Engineer: The target is ribonuclease P protein component 2 from a Candidatus Bathyarchaeota archaeon: MCDKEGGGLPRRVRRRYIAVKIDSNQAIKKEEVFYAIWDSILKMFGEYGASQTDLRLIDYDSENRQAILRCSHDALPLVKASIPCVTRIGGGAAAIHIQLVSGTLNSLRRKLTKQTKKSNSAMPR

The starting design is a 67-residue minibinder: YISYEDAKNIVKKILEENPKYFSKGMIKLIIEALVKIFKKEKGKKYTKEEFEELVKNVVKALLIEDD

The predicted pose of the binder on its target:
Amino acid sequence: MCDKEGGGLPRRVRRRYIAVKIDSNQAIKKEEVFYAIWDSILKMFGEYGASQTDLRLIDYDSENRQAILRCSHDALPLVKASIPCVTRIGGGAAAIHIQLVSGTLNSLRRKLTKQTKKSNSAMPR
Amino acid sequence: YISYEDAKNIVKKILEENPKYFSKGMIKLIIEALVKIFKKEKGKKYTKEEFEELVKNVVKALLIEDD
Repeated sequence: MCDKEGGGLPRRVRRRYIAVKIDSNQAIKKEEVFYAIWDSILKMFGEYGASQTDLRLIDYDSENRQAILRCSHDALPLVKASIPCVTRIGGGAAAIHIQLVSGTLNSLRRKLTKQTKKSNSAMPR
Repeated sequence: YISYEDAKNIVKKILEENPKYFSKGMIKLIIEALVKIFKKEKGKKYTKEEFEELVKNVVKALLIEDD
């Protein structure tokens, strides 16, 4: 909830939402996705850097291999830099690809639906 | 396999050739982070090409603009 005074105060804790696609030959659990990204952030930026991200897993669609993450605006570059550095999830080789970044979950999901339709609506032949 | 110094130079070169989106502070932070990954992954040795690809993928991710 933004605020009840009509949003008069500057937002110091801005959130960003990141849609990612997981590329792996094995089934991946949502906890494994989160911890793979978290571990990458820890390796690259340490505990202080990781704590600044306020990283959360908002949604995970195992069928489409898609996840939605939330982080603080100010730490977005750290999260964006860490995701391509993931090479393993749950002990298996994997890659994670950033699809979209948005300031709101609604905008992100709207754009993802558009991209998903493009991928999934390819004519069966 | 690449040396530590070569890894630093690769990261620096790639980041400095990219858009002005990267401030000096950001470039330094990313250089240190990627070199740290290189050092921490002792059991996994990177070829020059593998490390360059990693750095390029990081840059691509950083250039994704939010809506």

Where do they meet?

Analyst: The binder's second helix lies against target Lys43, Met44 and Phe45, and its third against Pro77, Lys80, Ala81, Pro84 and Cys85. Its tail reaches the target's Arg16, Ile98, Val101 and Lys111. All structures here are modelled, and the outcomes are predicted from them, not measured.

Engineer: The first trial changes binder Ala33 to Gly and Ile37 to Phe, both in the second helix. Ala33 rests on target Met44 and Phe45, Ile37 on Met44 and Cys85. What happens?

Analyst: The modelled interaction gets much stronger, making this the incumbent, the design that further changes build on. Phe37 keeps the old contacts and adds target Lys43, which binder Lys40 now also touches. Gly33 only grazes the target. The ring may cover more surface while glycine makes room, but their contributions can't be separated.

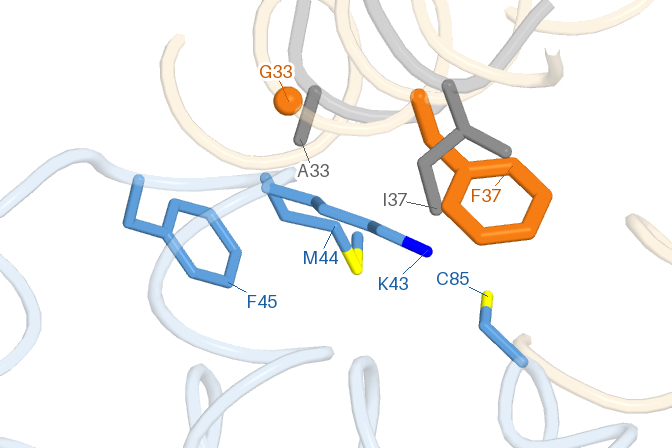
Ile37 to Phe and Ala33 to Gly, with old side chains gray, new ones orange, and target Lys43, Met44, Phe45 and Cys85 blue. The close-ups each come from a single predicted structure, whose polar contacts are dashed; the description keeps to bonds found in a majority of the models.

Engineer: At those same positions facing target Met44, what about Gly33 to Ile and Phe37 to Tyr?

Analyst: That ranks far lower than the incumbent. Ile33 meets target Phe45 and Tyr37 hydrogen-bonds to the Cys85 backbone, but binder Met26 and Leu29 lose packing. Added bulk may displace that part of the helix.

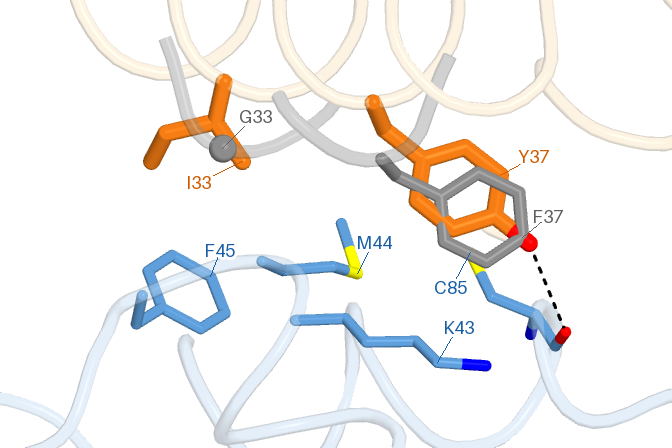
Phe37 to Tyr and Gly33 to Ile, beside target Lys43, Met44, Phe45 and Cys85.

Engineer: In the binder's third helix, Val58 touches target Ala81 and Pro84, while Leu62 touches Pro77 and hydrogen-bonds through its backbone to Lys80. Suppose both become Tyr?

Analyst: Predicted binding is greatly reduced, and no reliable placement emerges for the binder. Aromatic rings may be too large for this closely packed patch.

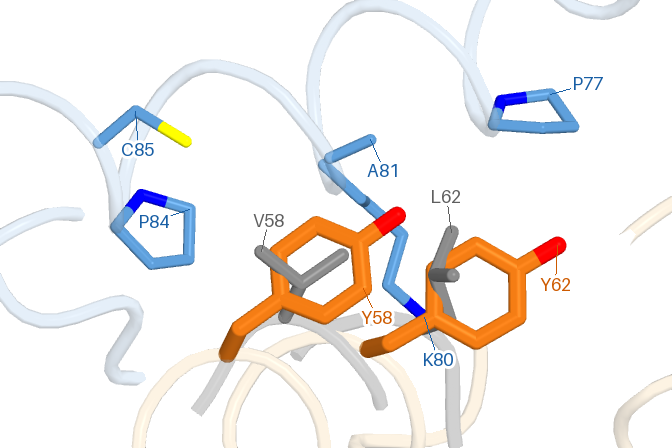
Val58 to Tyr and Leu62 to Tyr, with target Pro77, Lys80, Ala81 and Pro84.

Engineer: How about Gly33 to Phe with Asn57 to Ile? The glycine skims target Met44 and Phe45, and Asn57, in the third helix, skims Pro84.

Analyst: The pair is predicted to destabilize the complex severely. The binding arrangement is too uncertain to read contacts from, though crowding at position 33 is plausible.

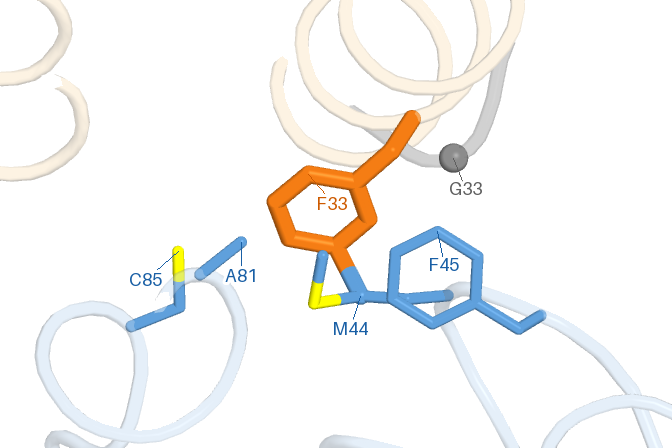
Gly33 to Phe, with target Met44, Phe45, Ala81 and Cys85.

Engineer: And Val58 to Leu with Asp67 to Ala? Val58 sits on target Ala81 and Pro84. Asp67, ending the tail, forms a salt bridge with target Lys111 and a backbone hydrogen bond with Val101.

Analyst: Predicted affinity is lower. Leu58 keeps Ala81 but loses Pro84, and binder Leu62 shifts its packing from Pro77 to Lys80. Ala67 still contacts both partners, without the salt bridge. Either the shifted packing or the missing charge could be responsible.

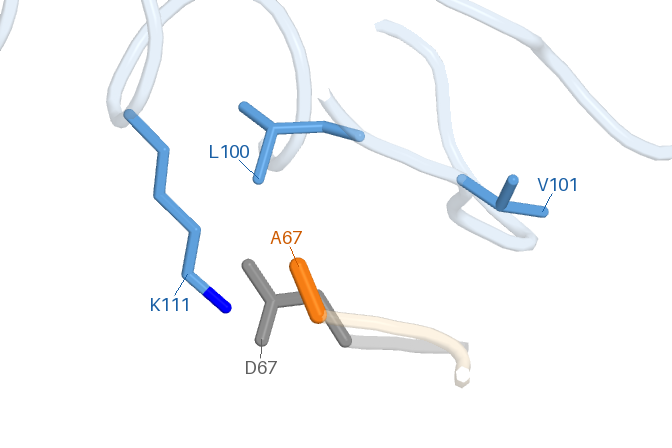
Asp67 to Ala, near target Leu100, Val101 and Lys111.

Engineer: Binder Met26, in the second helix, lies on target Pro77 and Leu78. What if Met26 to Tyr accompanies a return of the lightly touching Gly33 to Ala?

Analyst: The modelled interaction gets weaker. Tyr26 retains only Pro77. Ala33 presses on Met44 and Phe45 again, while binder Leu29 loses target Leu78 and binder Lys40 loses Lys43. Even a methyl group may alter how the helix sits, although the tyrosine could equally be the cause.

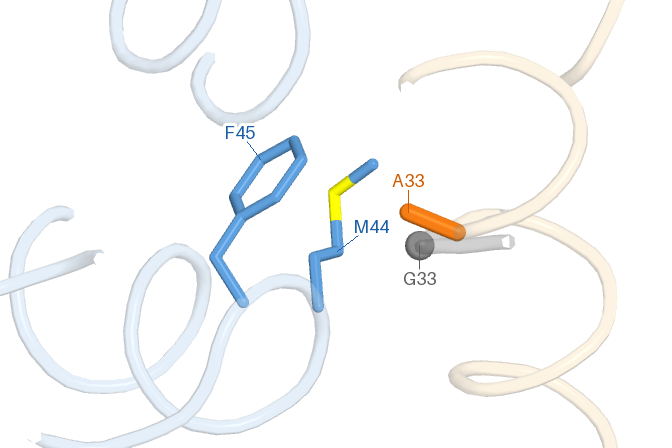
Gly33 to Ala, facing target Met44 and Phe45.

Engineer: Consider Leu62 to Asp and Asp67 to Leu, where the old residues contact target Pro77 and Lys80, and Val101 and Lys111, respectively.

Analyst: Predicted affinity is far lower, with no dependable pose. A charge beside nonpolar Pro77 is probably costly, and leucine cannot form a salt bridge.

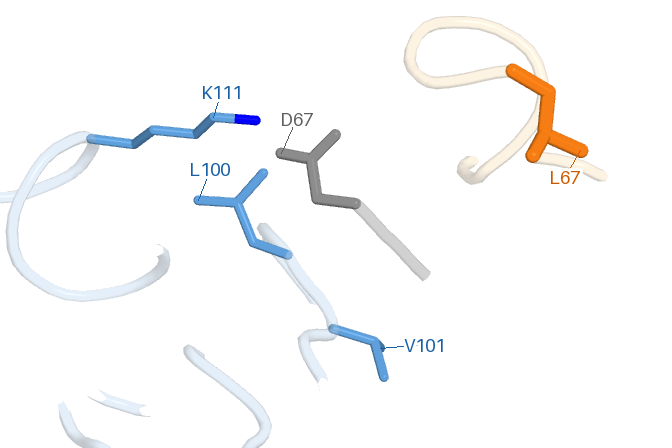
Asp67 to Leu, laid onto the earlier design's pose near target Leu100, Val101 and Lys111.

Engineer: What of Lys36 to Arg and Glu65 to Pro? Lys36, in the second helix, brushes target Lys43 and Met44, and Glu65, in the tail, brushes Val101.

Analyst: Predicted binding is improved, and both changes enter the incumbent. Arg36 lies against Lys43 and Met44 and hydrogen-bonds to the Lys43 backbone, while Pro65 still makes little contact. Arginine's reach and hydrogen-bond donors seem suited to this site, though proline might also help by stiffening the tail.

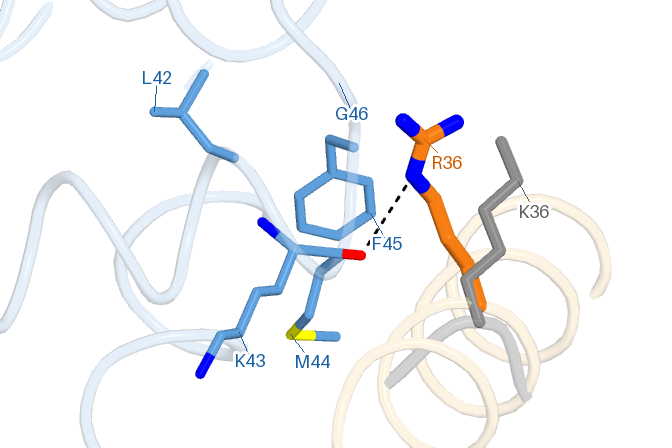
Lys36 to Arg, alongside target Leu42 through Gly46.

Engineer: In this incumbent, Gly33 grazes target Lys43, Met44 and Phe45, and Asp67 holds only its backbone bond to Val101. How do Gly33 to Leu and Asp67 to Trp fare?

Analyst: The design ranks much lower. Leu33 rests on Met44 and Phe45, but binder Met26, Leu34 and Arg36 lose contacts, and Trp67 has no lasting hold on the target. Filling position 33 may again cost its neighbours their fit, and the loosened tail may add to that.

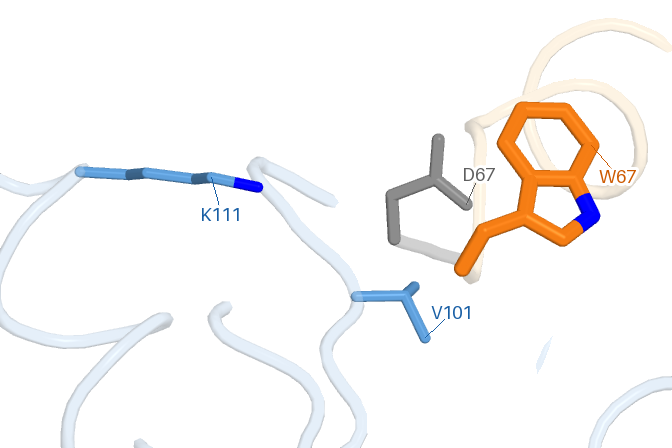
Asp67 to Trp, with target Val101 and Lys111.

Engineer: Take Ile30 to Met with Asp67 to Gln. Ile30, in the second helix, touches target Phe45, and Asp67 has that bond to Val101.

Analyst: Predicted affinity is higher, so this becomes the incumbent. Met30 spans target Phe45, Pro77 and Ala81, and Gln67 preserves the backbone bond. Binder Arg36 gains a hydrogen bond to the Met44 backbone, though binder Leu29 loses Leu78. Flexible methionine plausibly bridges these nonpolar patches, but glutamine may share the credit.

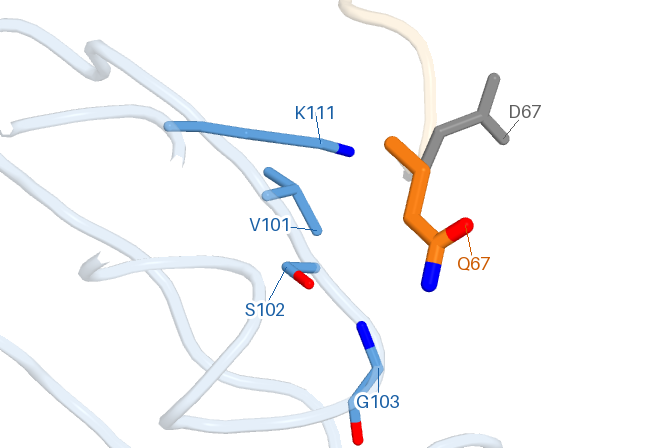
Asp67 to Gln, beside target Val101, Ser102, Gly103 and Lys111.

Engineer: What about binder Gly25 to Ser in the second helix and Lys42 to Gly in the following loop? Neither old residue consistently touches the target.

Analyst: Predicted binding is essentially unchanged, and the incumbent stays. The new residues make no steady contact either, which probably explains it.

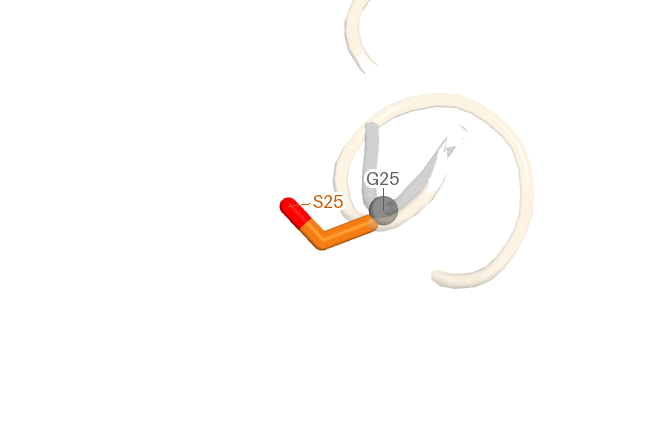
Gly25 to Ser, with no target residue close enough to draw.

Engineer: In that loop, binder Glu41 forms a salt bridge with target Lys43, while Val58 now rests on Ala81 alone. What follows from Glu41 to Tyr and Val58 to Leu?

Analyst: The modelled interaction gets far weaker, and the binder's position becomes uncertain. Tyrosine removes the charge that pairs with Lys43, and leucine may crowd Ala81.

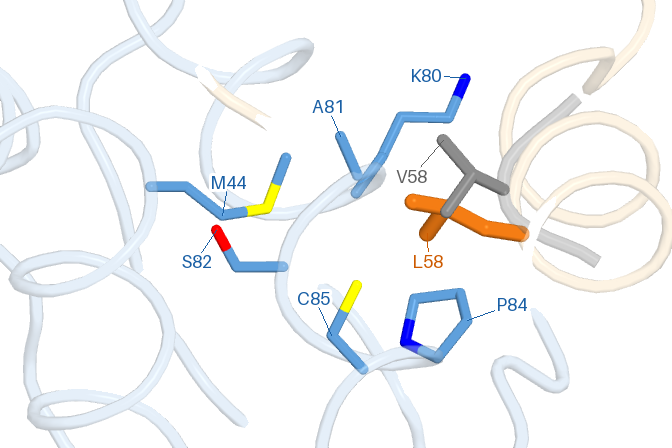
Val58 to Leu, laid onto the earlier design's pose near target Met44, Ala81, Pro84 and Cys85.

Engineer: And Leu54 to Pro with Ala61 to Leu? These third-helix residues contact target Cys85 and Pro84, respectively.

Analyst: Predicted binding is sharply reduced. Both contacts disappear, although Leu61's backbone bonds to target Lys80. Binder Phe22 and Met26 gain packing while Leu29, Leu34 and Arg36 lose some. Proline may distort the helix, and leucine may not fit against Pro84.

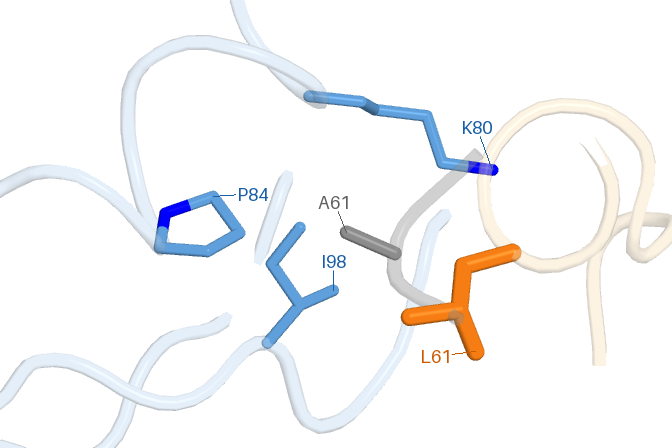
Ala61 to Leu, with target Lys80, Pro84 and Ile98.

Engineer: Suppose Ala61 to Tyr comes with Leu62 to Trp, where Ala61 meets target Pro84 and Leu62 meets Pro77 and Lys80?

Analyst: Together they are predicted to destabilize the complex greatly. The binder sits differently, with Tyr61 making no stable contact and Trp62 keeping only the backbone bond to Lys80. The original arrangement probably lacks room for these rings.

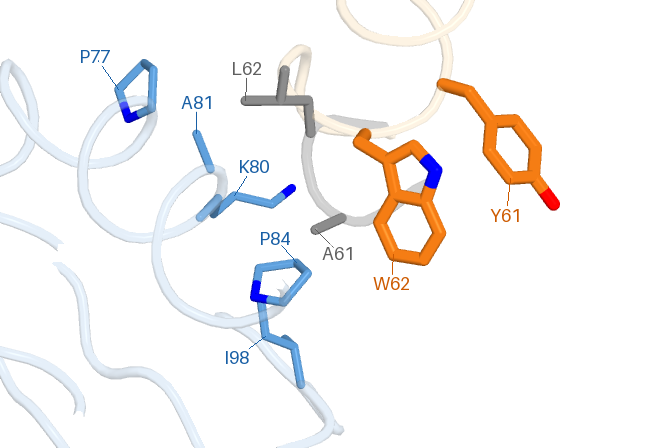
Leu62 to Trp and Ala61 to Tyr, near target Pro77, Lys80, Ala81 and Pro84.

Engineer: In the second helix, Leu29 touches target Phe45, and Phe37 covers Lys43, Met44 and Cys85, with a backbone bond to Lys43. What if both binder residues become Lys?

Analyst: That trial ranks lower. Lys29 still reaches Phe45, and Lys37 keeps Met44 and Cys85, but target Lys43 loses both position 37 and its salt bridge with binder Glu41. The added positive charge may repel it.

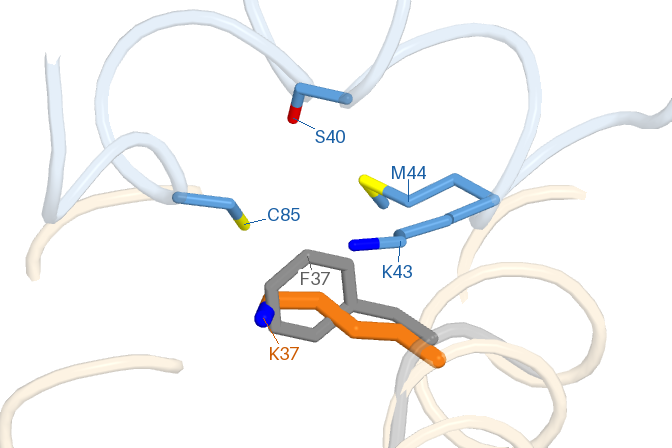
Phe37 to Lys, with target Ser40, Lys43, Met44 and Cys85.

Engineer: How about Gly33 to Phe and Ala61 to Phe? The glycine skims target Lys43 through Phe45, and the alanine sits on Pro84.

Analyst: Predicted affinity is much lower, and no trustworthy pose results. Crowding is a likely reason, consistent with the other enlargements at these positions.

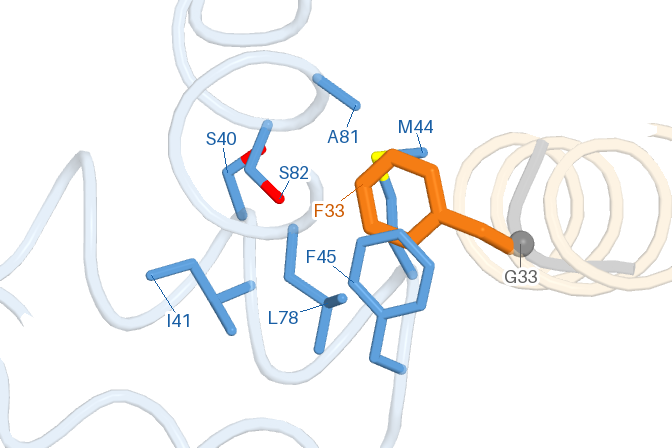
Gly33 to Phe, laid onto the earlier design's pose near target Met44, Phe45, Leu78 and Ala81.

Engineer: Which design comes out best overall?

Analyst: The one carrying Ile30 to Met, Ala33 to Gly, Lys36 to Arg, Ile37 to Phe, Glu65 to Pro and Asp67 to Gln. It ranks far higher than the start, with a confidently predicted interface.

Its sequence is: YISYEDAKNIVKKILEENPKYFSKGMIKLMIEGLVRFFKKEKGKKYTKEEFEELVKNVVKALLIPDQ

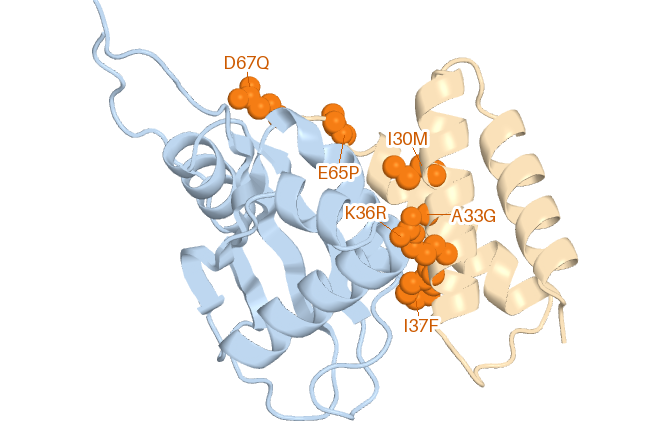
The final complex, with the target pale blue, the binder pale orange and side chains that differ from the start as orange spheres.

Engineer: So what does this target want from a binder?

Analyst: The changes come in pairs, so individual preferences are inferences. On the binder's second helix, the predictions favor flexible, nonpolar Met30 between target Phe45, Pro77 and Ala81, tiny Gly33 opposite Met44 and Phe45, Arg36 bonding to the target backbone, and aromatic Phe37 over Lys43, Met44 and Cys85. Binder Met26, Leu29 and Leu34 extend the nonpolar face, and acidic Glu41 pairs with target Lys43.

On the third helix, they favor keeping aliphatic Leu54, Val58, Ala61 and Leu62 at their present sizes. In the tail, Ile64 meets target Ile98, Asp66 pairs with Arg16, and position 67 bonds to Val101 through its backbone, apparently without needing a charge.

They disfavor bulk at binder positions 33, 58 and 61, large rings or an acidic residue at 62, proline within the third helix, and lysine in place of the nonpolar residues at 29 and 37.